Researcher: The target is the YcgL domain-containing protein EBS_2123 from Pseudomonadota: MADTLDCWIYKSPRKDEMYLYVPAEDDFEAVPAALLERFGQPVFVMQLALSPERPLAREDVKQVMSNLREQGFHLQMPPKLEPYLYHGNED

The starting nanobody is: EVQLVESGGGLVQPGRSLTLSCAASGFPISNVRTGWYRQAPGKQRELVAAIKGSRIDYADSVKGRFTISRDNAKNSIYLQMNSLRPEDTALYYCAAKFPLLPPPYWGQGTQVTVSS

Predicted structure:
């Protein structure tokens, strides 16, 4: 049983390493207007068939597939540099 | 879906020329680091030539003999191989490096054999 999902991935011209995944080419219908305003005019990057067996470089592919199916988009935020912080305890 | 399809390999005599082609689909090739790698039997896969934007890199062993080019309208890259030598014999792979994917994405490869 193959679990695959096509997506179209766009990058933000305003924020480096910010990406927006949508389930169809140029389909930003489900993306909140405020998000699109901050994102800027989307620039096409690639079309990709997602599957649980095909890892992404920074994102959890299963979470991306879930977001696409349930919300109609997935937003990938730029990586943050954490010069310090860690989770110090487990209570 | 992202695909890379190589063509143009074959058997050629030393000193002759051959052109490899790689057609890309699922992404615009213009701003993605793409190129050619090769792997001879029993050896590690090695870079031959790469292109990203206006930047081009060549392996020392092919410099002056091989030329990489890109045709954005055809979404393709090419490798012109001149003055071929027996040591150029290898399986040649088209490759693309995507920031969103872990390792470089590879095509199936096309065999180049240089022999008398």
């Amino acid at each position: 049983m193959a679990d695959t999902l096509d997506c179209w991935i766009y990058k933000s011209p305003r924020k480096d390493e910010m990406y927006l995944y949508v389930p169809a080419e140029d389909d930003f219908e489900a993306v909140p207007a405020a998000l699109l305003e901050r994102f800027g005019q989307p620039v096409f990057v690639m079309q990709l068939a997602l599957s649980p067996e095909r890892p992404l470089a920074r994102e959890d592919v299963k979470q991306v597939m879930s977001n696409l199916r349930e919300q109609g988009f997935h937003l990938q935020m730029p990586p943050k540099l954490e010069p310090y912080l860690y989770h110090g305890n487990e209570d | 879906e992202v695909q890379l399809v190589e063509s143009g390999g074959g058997l050629v005599q030393p000193g002759r020329s051959l052109t490899l082609s790689c057609a890309a689909s699922g992404f615009p090739i213009s701003n993605v680091r793409t190129g050619w790698y090769r792997q001879a039997p029993g050896k590690q896969r090695e870079l031959v030539a790469a292109i990203k934007g206006s930047r081009i890199d060549y392996a020392d062993s092919v410099k002056g003999r091989f030329t990489i080019s890109r045709d954005n309208a055809k979404n393709s890259i090419y490798l012109q191989m001149n003055s071929l030598r027996p040591e150029d014999t290898a399986l040649y792979y088209c490759a693309a490096k995507f920031p969103l994917l872990p390792p470089p994405y590879w095509g199936q490869g096309t065999q180049v054999t240089v022999s008398s």

How does it sit?

Modeller: All structures and outcomes here are computed, not measured. Numbering runs sequentially along each chain. In CDR3, Leu100 rests against target Ile9, Tyr19 and Met46 and shares a backbone hydrogen bond with target Ala57. Binder Phe27 and Phe98 also cover that methionine. In CDR1, Gly26 bonds to the backbone of target Gln47, and Pro28 lies against target Phe44.

Researcher: The first round changes binder phenylalanine 27 to glutamine, leucine 100 to tryptophan and tyrosine 105 to threonine. Is that likely to strengthen binding?

Modeller: No, predicted binding weakens, and no reliable pose emerges. Glutamine removes a ring from target Met46, and tryptophan may crowd the leucine's site, but the effects cannot be separated.

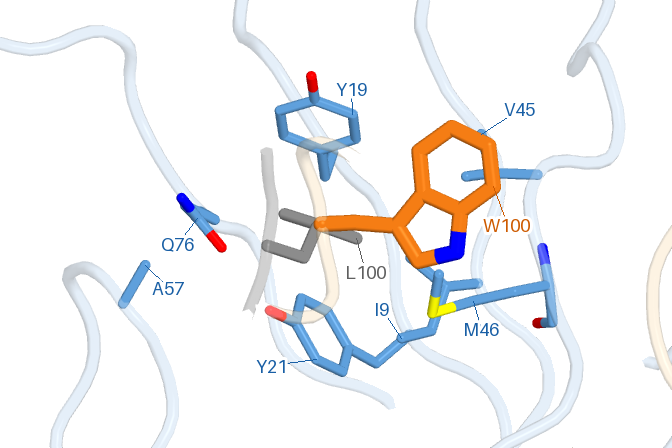
Leucine 100 (gray) to tryptophan (orange), overlaid on the earlier pose, with target residues including Ile9, Tyr19 and Met46 in blue. The close-ups each come from a single predicted structure, whose polar contacts are dashed; the discussion ignores those that don't recur across predictions.

Researcher: Does serine 30 to glycine improve affinity?

Modeller: No, predicted affinity drops and the placement becomes uncertain. The serine has no stable target contact, so contacts don't explain this.

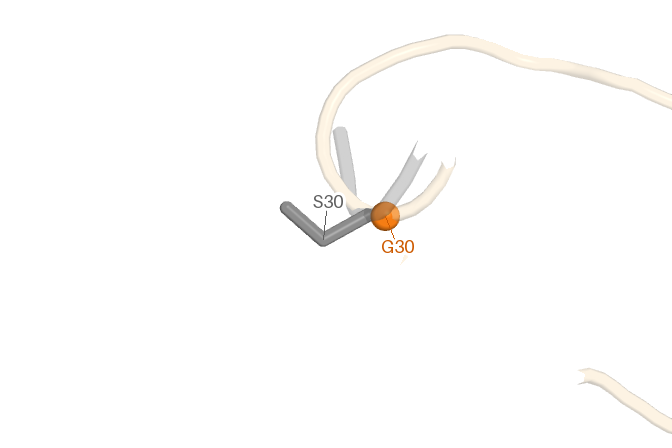
Serine 30 to glycine, with no target residue near enough to draw.

Researcher: Does proline 28 to asparagine sacrifice binding strength?

Modeller: Yes, modelled strength falls, with no dependable pose. Proline touches target Phe44, and its rigid ring may also steady CDR1 in this sequence.

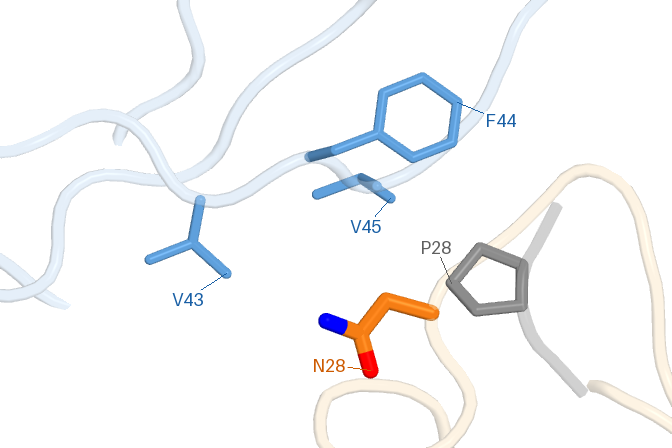
Proline 28 to asparagine, beside target Val43, Phe44 and Val45.

Researcher: Is leucine 100 to isoleucine likely to strengthen binding?

Modeller: No, it is predicted to weaken it, leaving the pose unresolved. Isoleucine branches closer to the backbone, which this version of CDR3 may accommodate poorly.

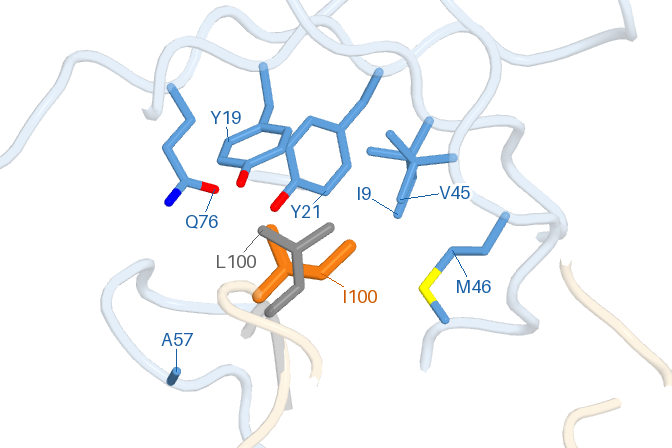
Leucine 100 to isoleucine, among target Ile9, Tyr19 and Met46.

Researcher: Do phenylalanine 27 to leucine, proline 28 to asparagine and proline 99 to leucine improve affinity?

Modeller: No, computed affinity drops, so the starting design remains the current lead. Packing against target Met46 and Phe44 may suffer, but the new pose is too uncertain to tell.

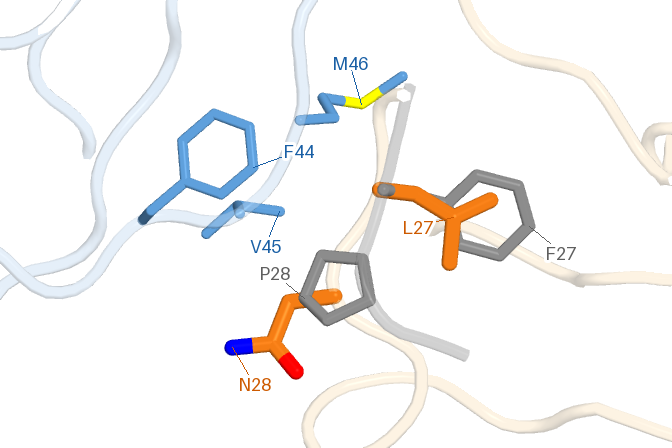
Proline 28 to asparagine and phenylalanine 27 to leucine, along target Phe44, Val45 and Met46.

Researcher: Do proline 99 to arginine, leucine 100 to isoleucine and proline 103 to leucine sacrifice strength?

Modeller: No, predicted strength improves, and all three carry forward. Where proline only grazes the target, Arg99 forms salt bridges with target Asp16 and Glu17. Ile100 keeps the leucine's contacts, Leu103 makes no lasting contact, and binder Leu101 leaves target Leu48. Charge pairing plausibly helps, though this round doesn't isolate it.

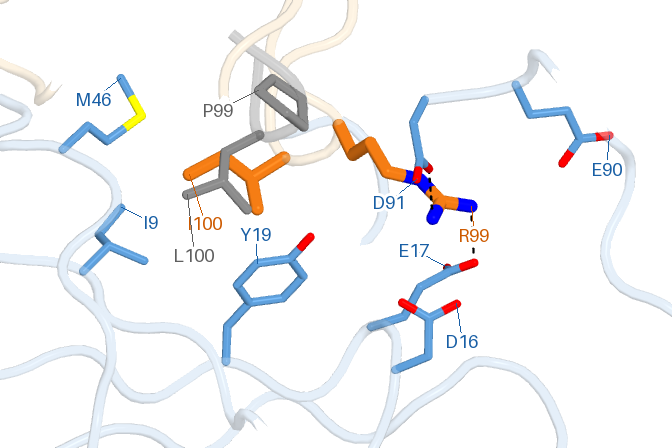
Leucine 100 to isoleucine and proline 99 to arginine, with target Asp16, Glu17, Tyr19 and Met46.

Researcher: Is returning isoleucine 100 to leucine likely to strengthen binding?

Modeller: No, modelled binding weakens. Leucine makes the same contacts and binder Leu101 regains target Leu48, but Arg99 loses its bridge to target Asp16. The preference is opposite to that in the starting design, suggesting that the better shape depends on the surrounding loop.

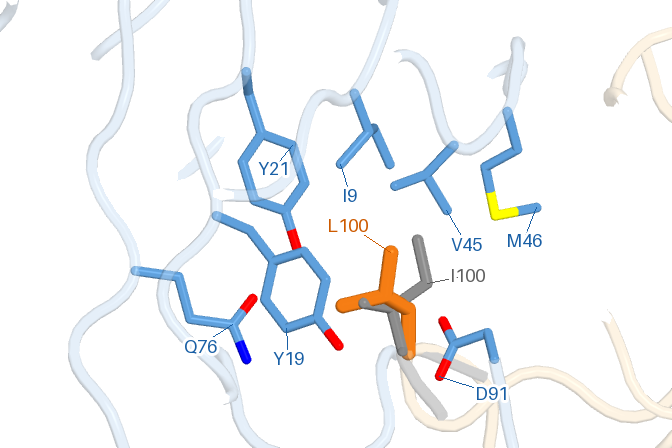
Isoleucine 100 to leucine, among target Ile9, Tyr19 and Met46.

Researcher: Does isoleucine 100 to lysine improve affinity?

Modeller: No, predicted affinity drops sharply, and the nanobody has no convincing placement. Isoleucine occupies a hydrophobic patch, where burying lysine's charge would probably be costly.

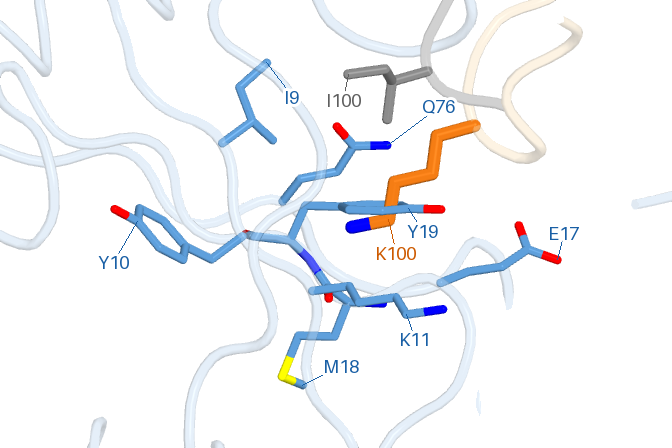
Isoleucine 100 to lysine, overlaid on the earlier pose near target Ile9, Lys11, Glu17 and Tyr19.

Researcher: Take proline 28 to asparagine, isoleucine 29 to valine, arginine 99 to proline and isoleucine 100 to leucine. Does that sacrifice strength?

Modeller: Yes, the predicted loss is large, with no trustworthy pose. Proline cannot replace arginine's salt bridges, though any of the four replacements may contribute.

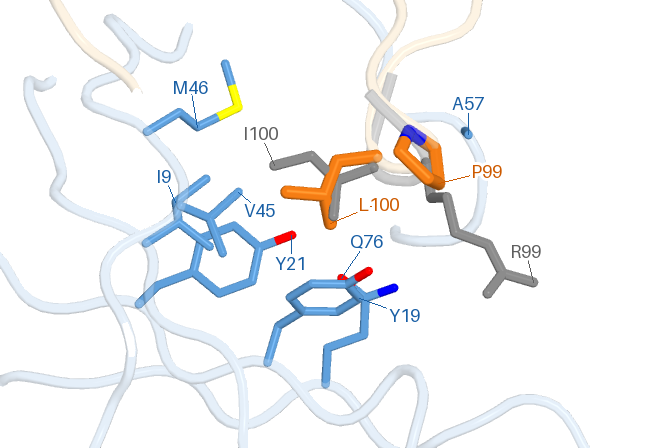
Isoleucine 100 to leucine and arginine 99 to proline, near target Ile9, Tyr19 and Met46.

Researcher: Is phenylalanine 98 to isoleucine likely to strengthen binding?

Modeller: No, computed binding is far weaker and the pose is in doubt. The phenylalanine lies against target Met46. Aromatic rings pair well with methionine, and a smaller, branched side chain probably cannot supply that broad face.

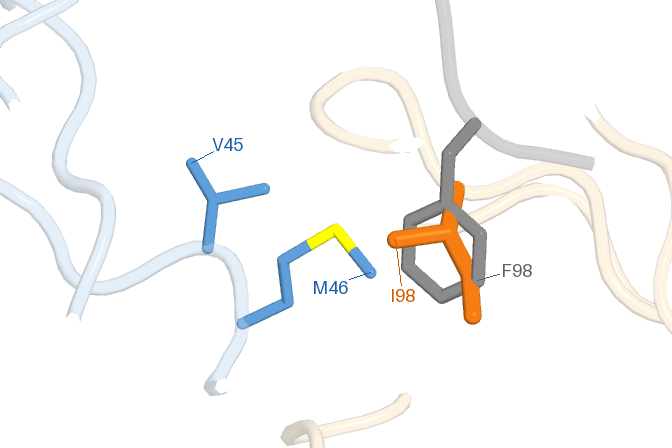
Phenylalanine 98 to isoleucine, overlaid on the earlier pose beside target Val45 and Met46.

Researcher: Does valine 32 to alanine improve affinity?

Modeller: Yes, predicted affinity improves, and alanine joins the current lead. Neither residue holds a target contact, but binder Phe98, Leu101 and Tyr105 gain packing against target Val45, Leu48 and Met46, respectively. A smaller side chain here may let CDR3 settle closer.

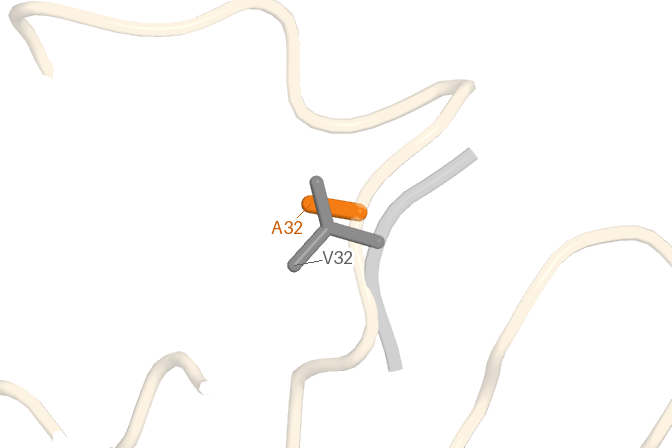
Valine 32 to alanine, with no target residue near enough to draw.

Researcher: Do proline 28 to asparagine, lysine 52 to glutamate, arginine 99 to alanine and isoleucine 100 to proline sacrifice strength?

Modeller: Yes, modelled strength falls steeply, without a credible pose. Alanine cannot form salt bridges, and proline lacks a backbone NH, which could disrupt the bond to target Ala57. No single cause is isolated.

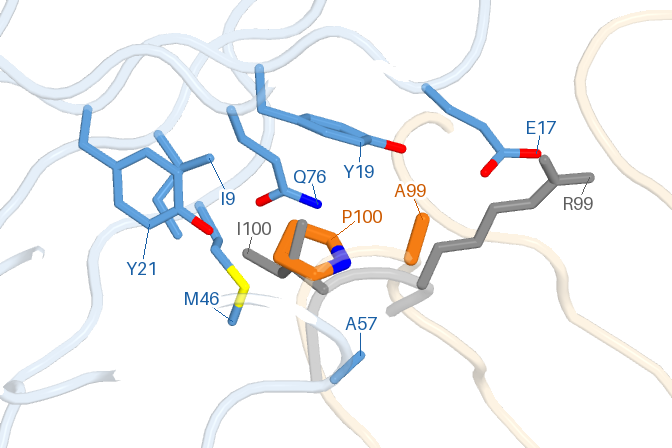
Isoleucine 100 to proline and arginine 99 to alanine, near target Glu17, Tyr19 and Ala57.

Researcher: Are arginine 99 to lysine, leucine 101 to isoleucine, proline 102 to threonine and tyrosine 105 to glutamine likely to strengthen binding?

Modeller: No, they are predicted to weaken it. Lysine bridges to target Glu17 but not Asp16. Ile101 retains target Leu48 and Gln105 still hydrogen-bonds to target Arg54, yet both lose target Met46. Thr102 only brushes target Leu56 and Ala57, where proline sits snugly, and binder Phe98 loses target Val45. Thinner packing overall may explain the decline.

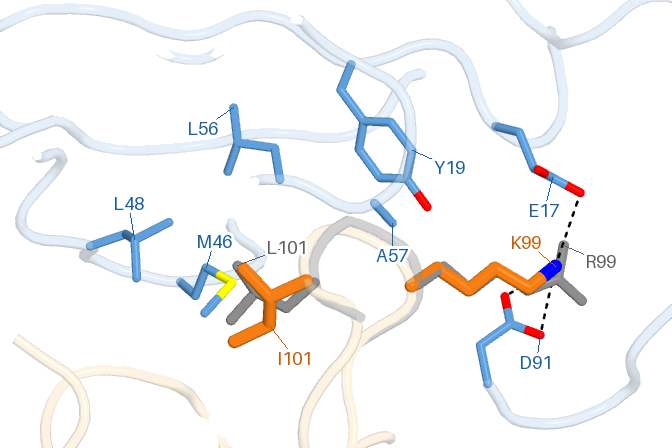
Arginine 99 to lysine and leucine 101 to isoleucine, with target Glu17, Met46 and Leu48.

Researcher: Does isoleucine 29 to valine improve affinity?

Modeller: Yes, computed affinity improves, and valine is kept. Neither side chain steadily touches the target, so the contacts offer no explanation.

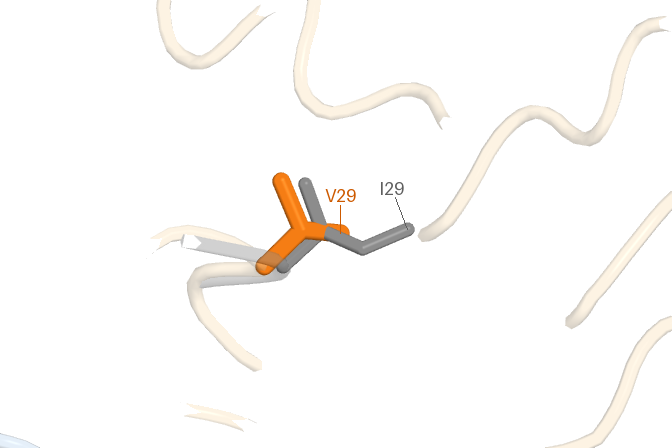
Isoleucine 29 to valine, with no target residue near enough to draw.

Researcher: Do glycine 26 to serine, proline 28 to asparagine, serine 30 to glycine and asparagine 31 to alanine sacrifice strength?

Modeller: No, predicted strength improves, making this the current lead. Ser26 keeps the backbone bond to target Gln47. Asn28 lies against target Phe44 and Val45 and hydrogen-bonds to both backbones. Unlike proline, it has hydrogen-bond donors to offer a strand. Ala31 meets target Val45, whereas asparagine only skims the surface, and Gly30 grazes target Lys11. Binder Glu1 loses its bond to target Gln47, and binder Val2 leaves target Met46.

Asn28 and Gly30 each fare worse alone in the starting design, so their effects seem to depend on the surrounding sequence.

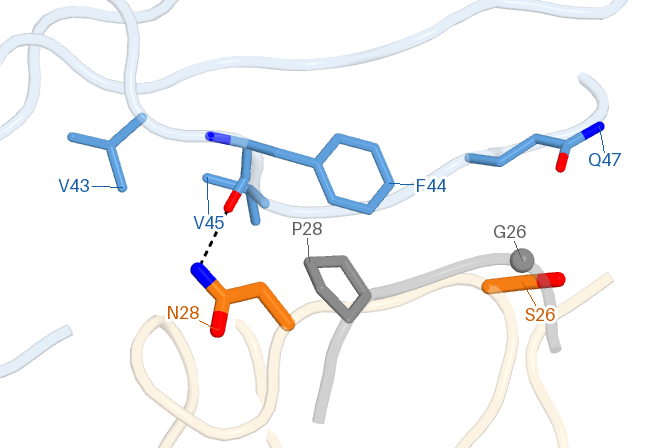
Proline 28 to asparagine and glycine 26 to serine, along target Phe44, Val45 and Gln47.

Researcher: Is alanine 31 to phenylalanine likely to strengthen binding?

Modeller: No, modelled binding is much weaker. The ring contacts target Lys11 and Val43 instead of Val45, while binder Phe98 loses target Val45 and binder Tyr105 loses target Met46. Its bulk probably disturbs the neighbouring fit.

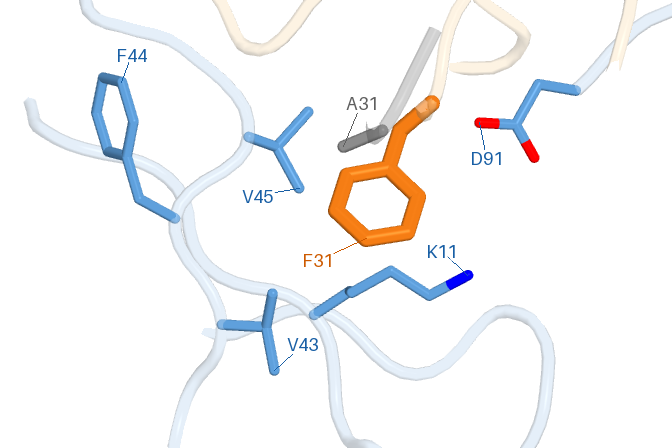
Alanine 31 to phenylalanine, near target Lys11, Val43 and Val45.

Researcher: Which design comes out best overall?

Modeller: The one carrying Ser26, Asn28, Val29, Gly30, Ala31, Ala32, Arg99, Ile100 and Leu103. It is predicted to bind far better than the start, with a confidently modelled interface.

Its sequence is: EVQLVESGGGLVQPGRSLTLSCAASSFNVGAARTGWYRQAPGKQRELVAAIKGSRIDYADSVKGRFTISRDNAKNSIYLQMNSLRPEDTALYYCAAKFRILPLPYWGQGTQVTVSS

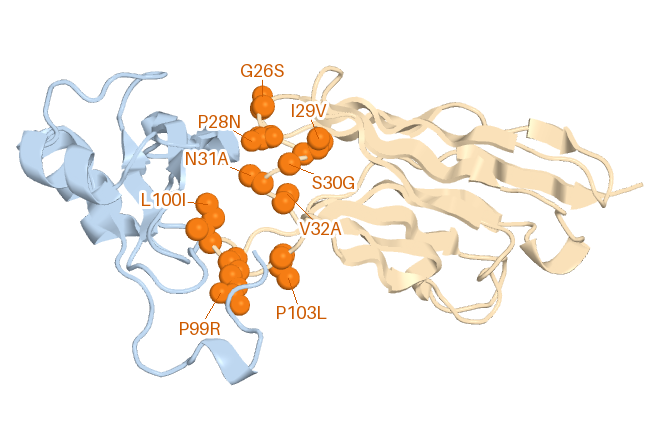
The final complex, with the target pale blue, the binder pale orange and side chains that differ from the start as orange spheres.

Researcher: What does this target want from a binder?

Modeller: The predictions favor hydrophobic cover around target Met46, supplied by aromatic Phe27, Phe98 and Tyr105 and aliphatic Ile100 and Leu101. Binder Ile100 also reaches target Ile9 and Tyr19 and bonds to the backbone of target Ala57, while binder Pro102 rests on target Leu56 and Ala57.

Around that core, they favor polar partners: binder Arg99 for target Glu17, binder Glu1 and Tyr105 for target Arg54, and binder Lys52 for the backbone of target Glu90. CDR1 does best hydrogen-bonding along the target strand through positions 26 and 28, with small side chains at 31 and 32.

They argue against lysine at binder position 100, losing the ring at 98 and adding bulk at 31. They also caution against judging a replacement in only one setting, since Asn28, Gly30 and Ile100 each set the starting design back, yet all belong to the best one.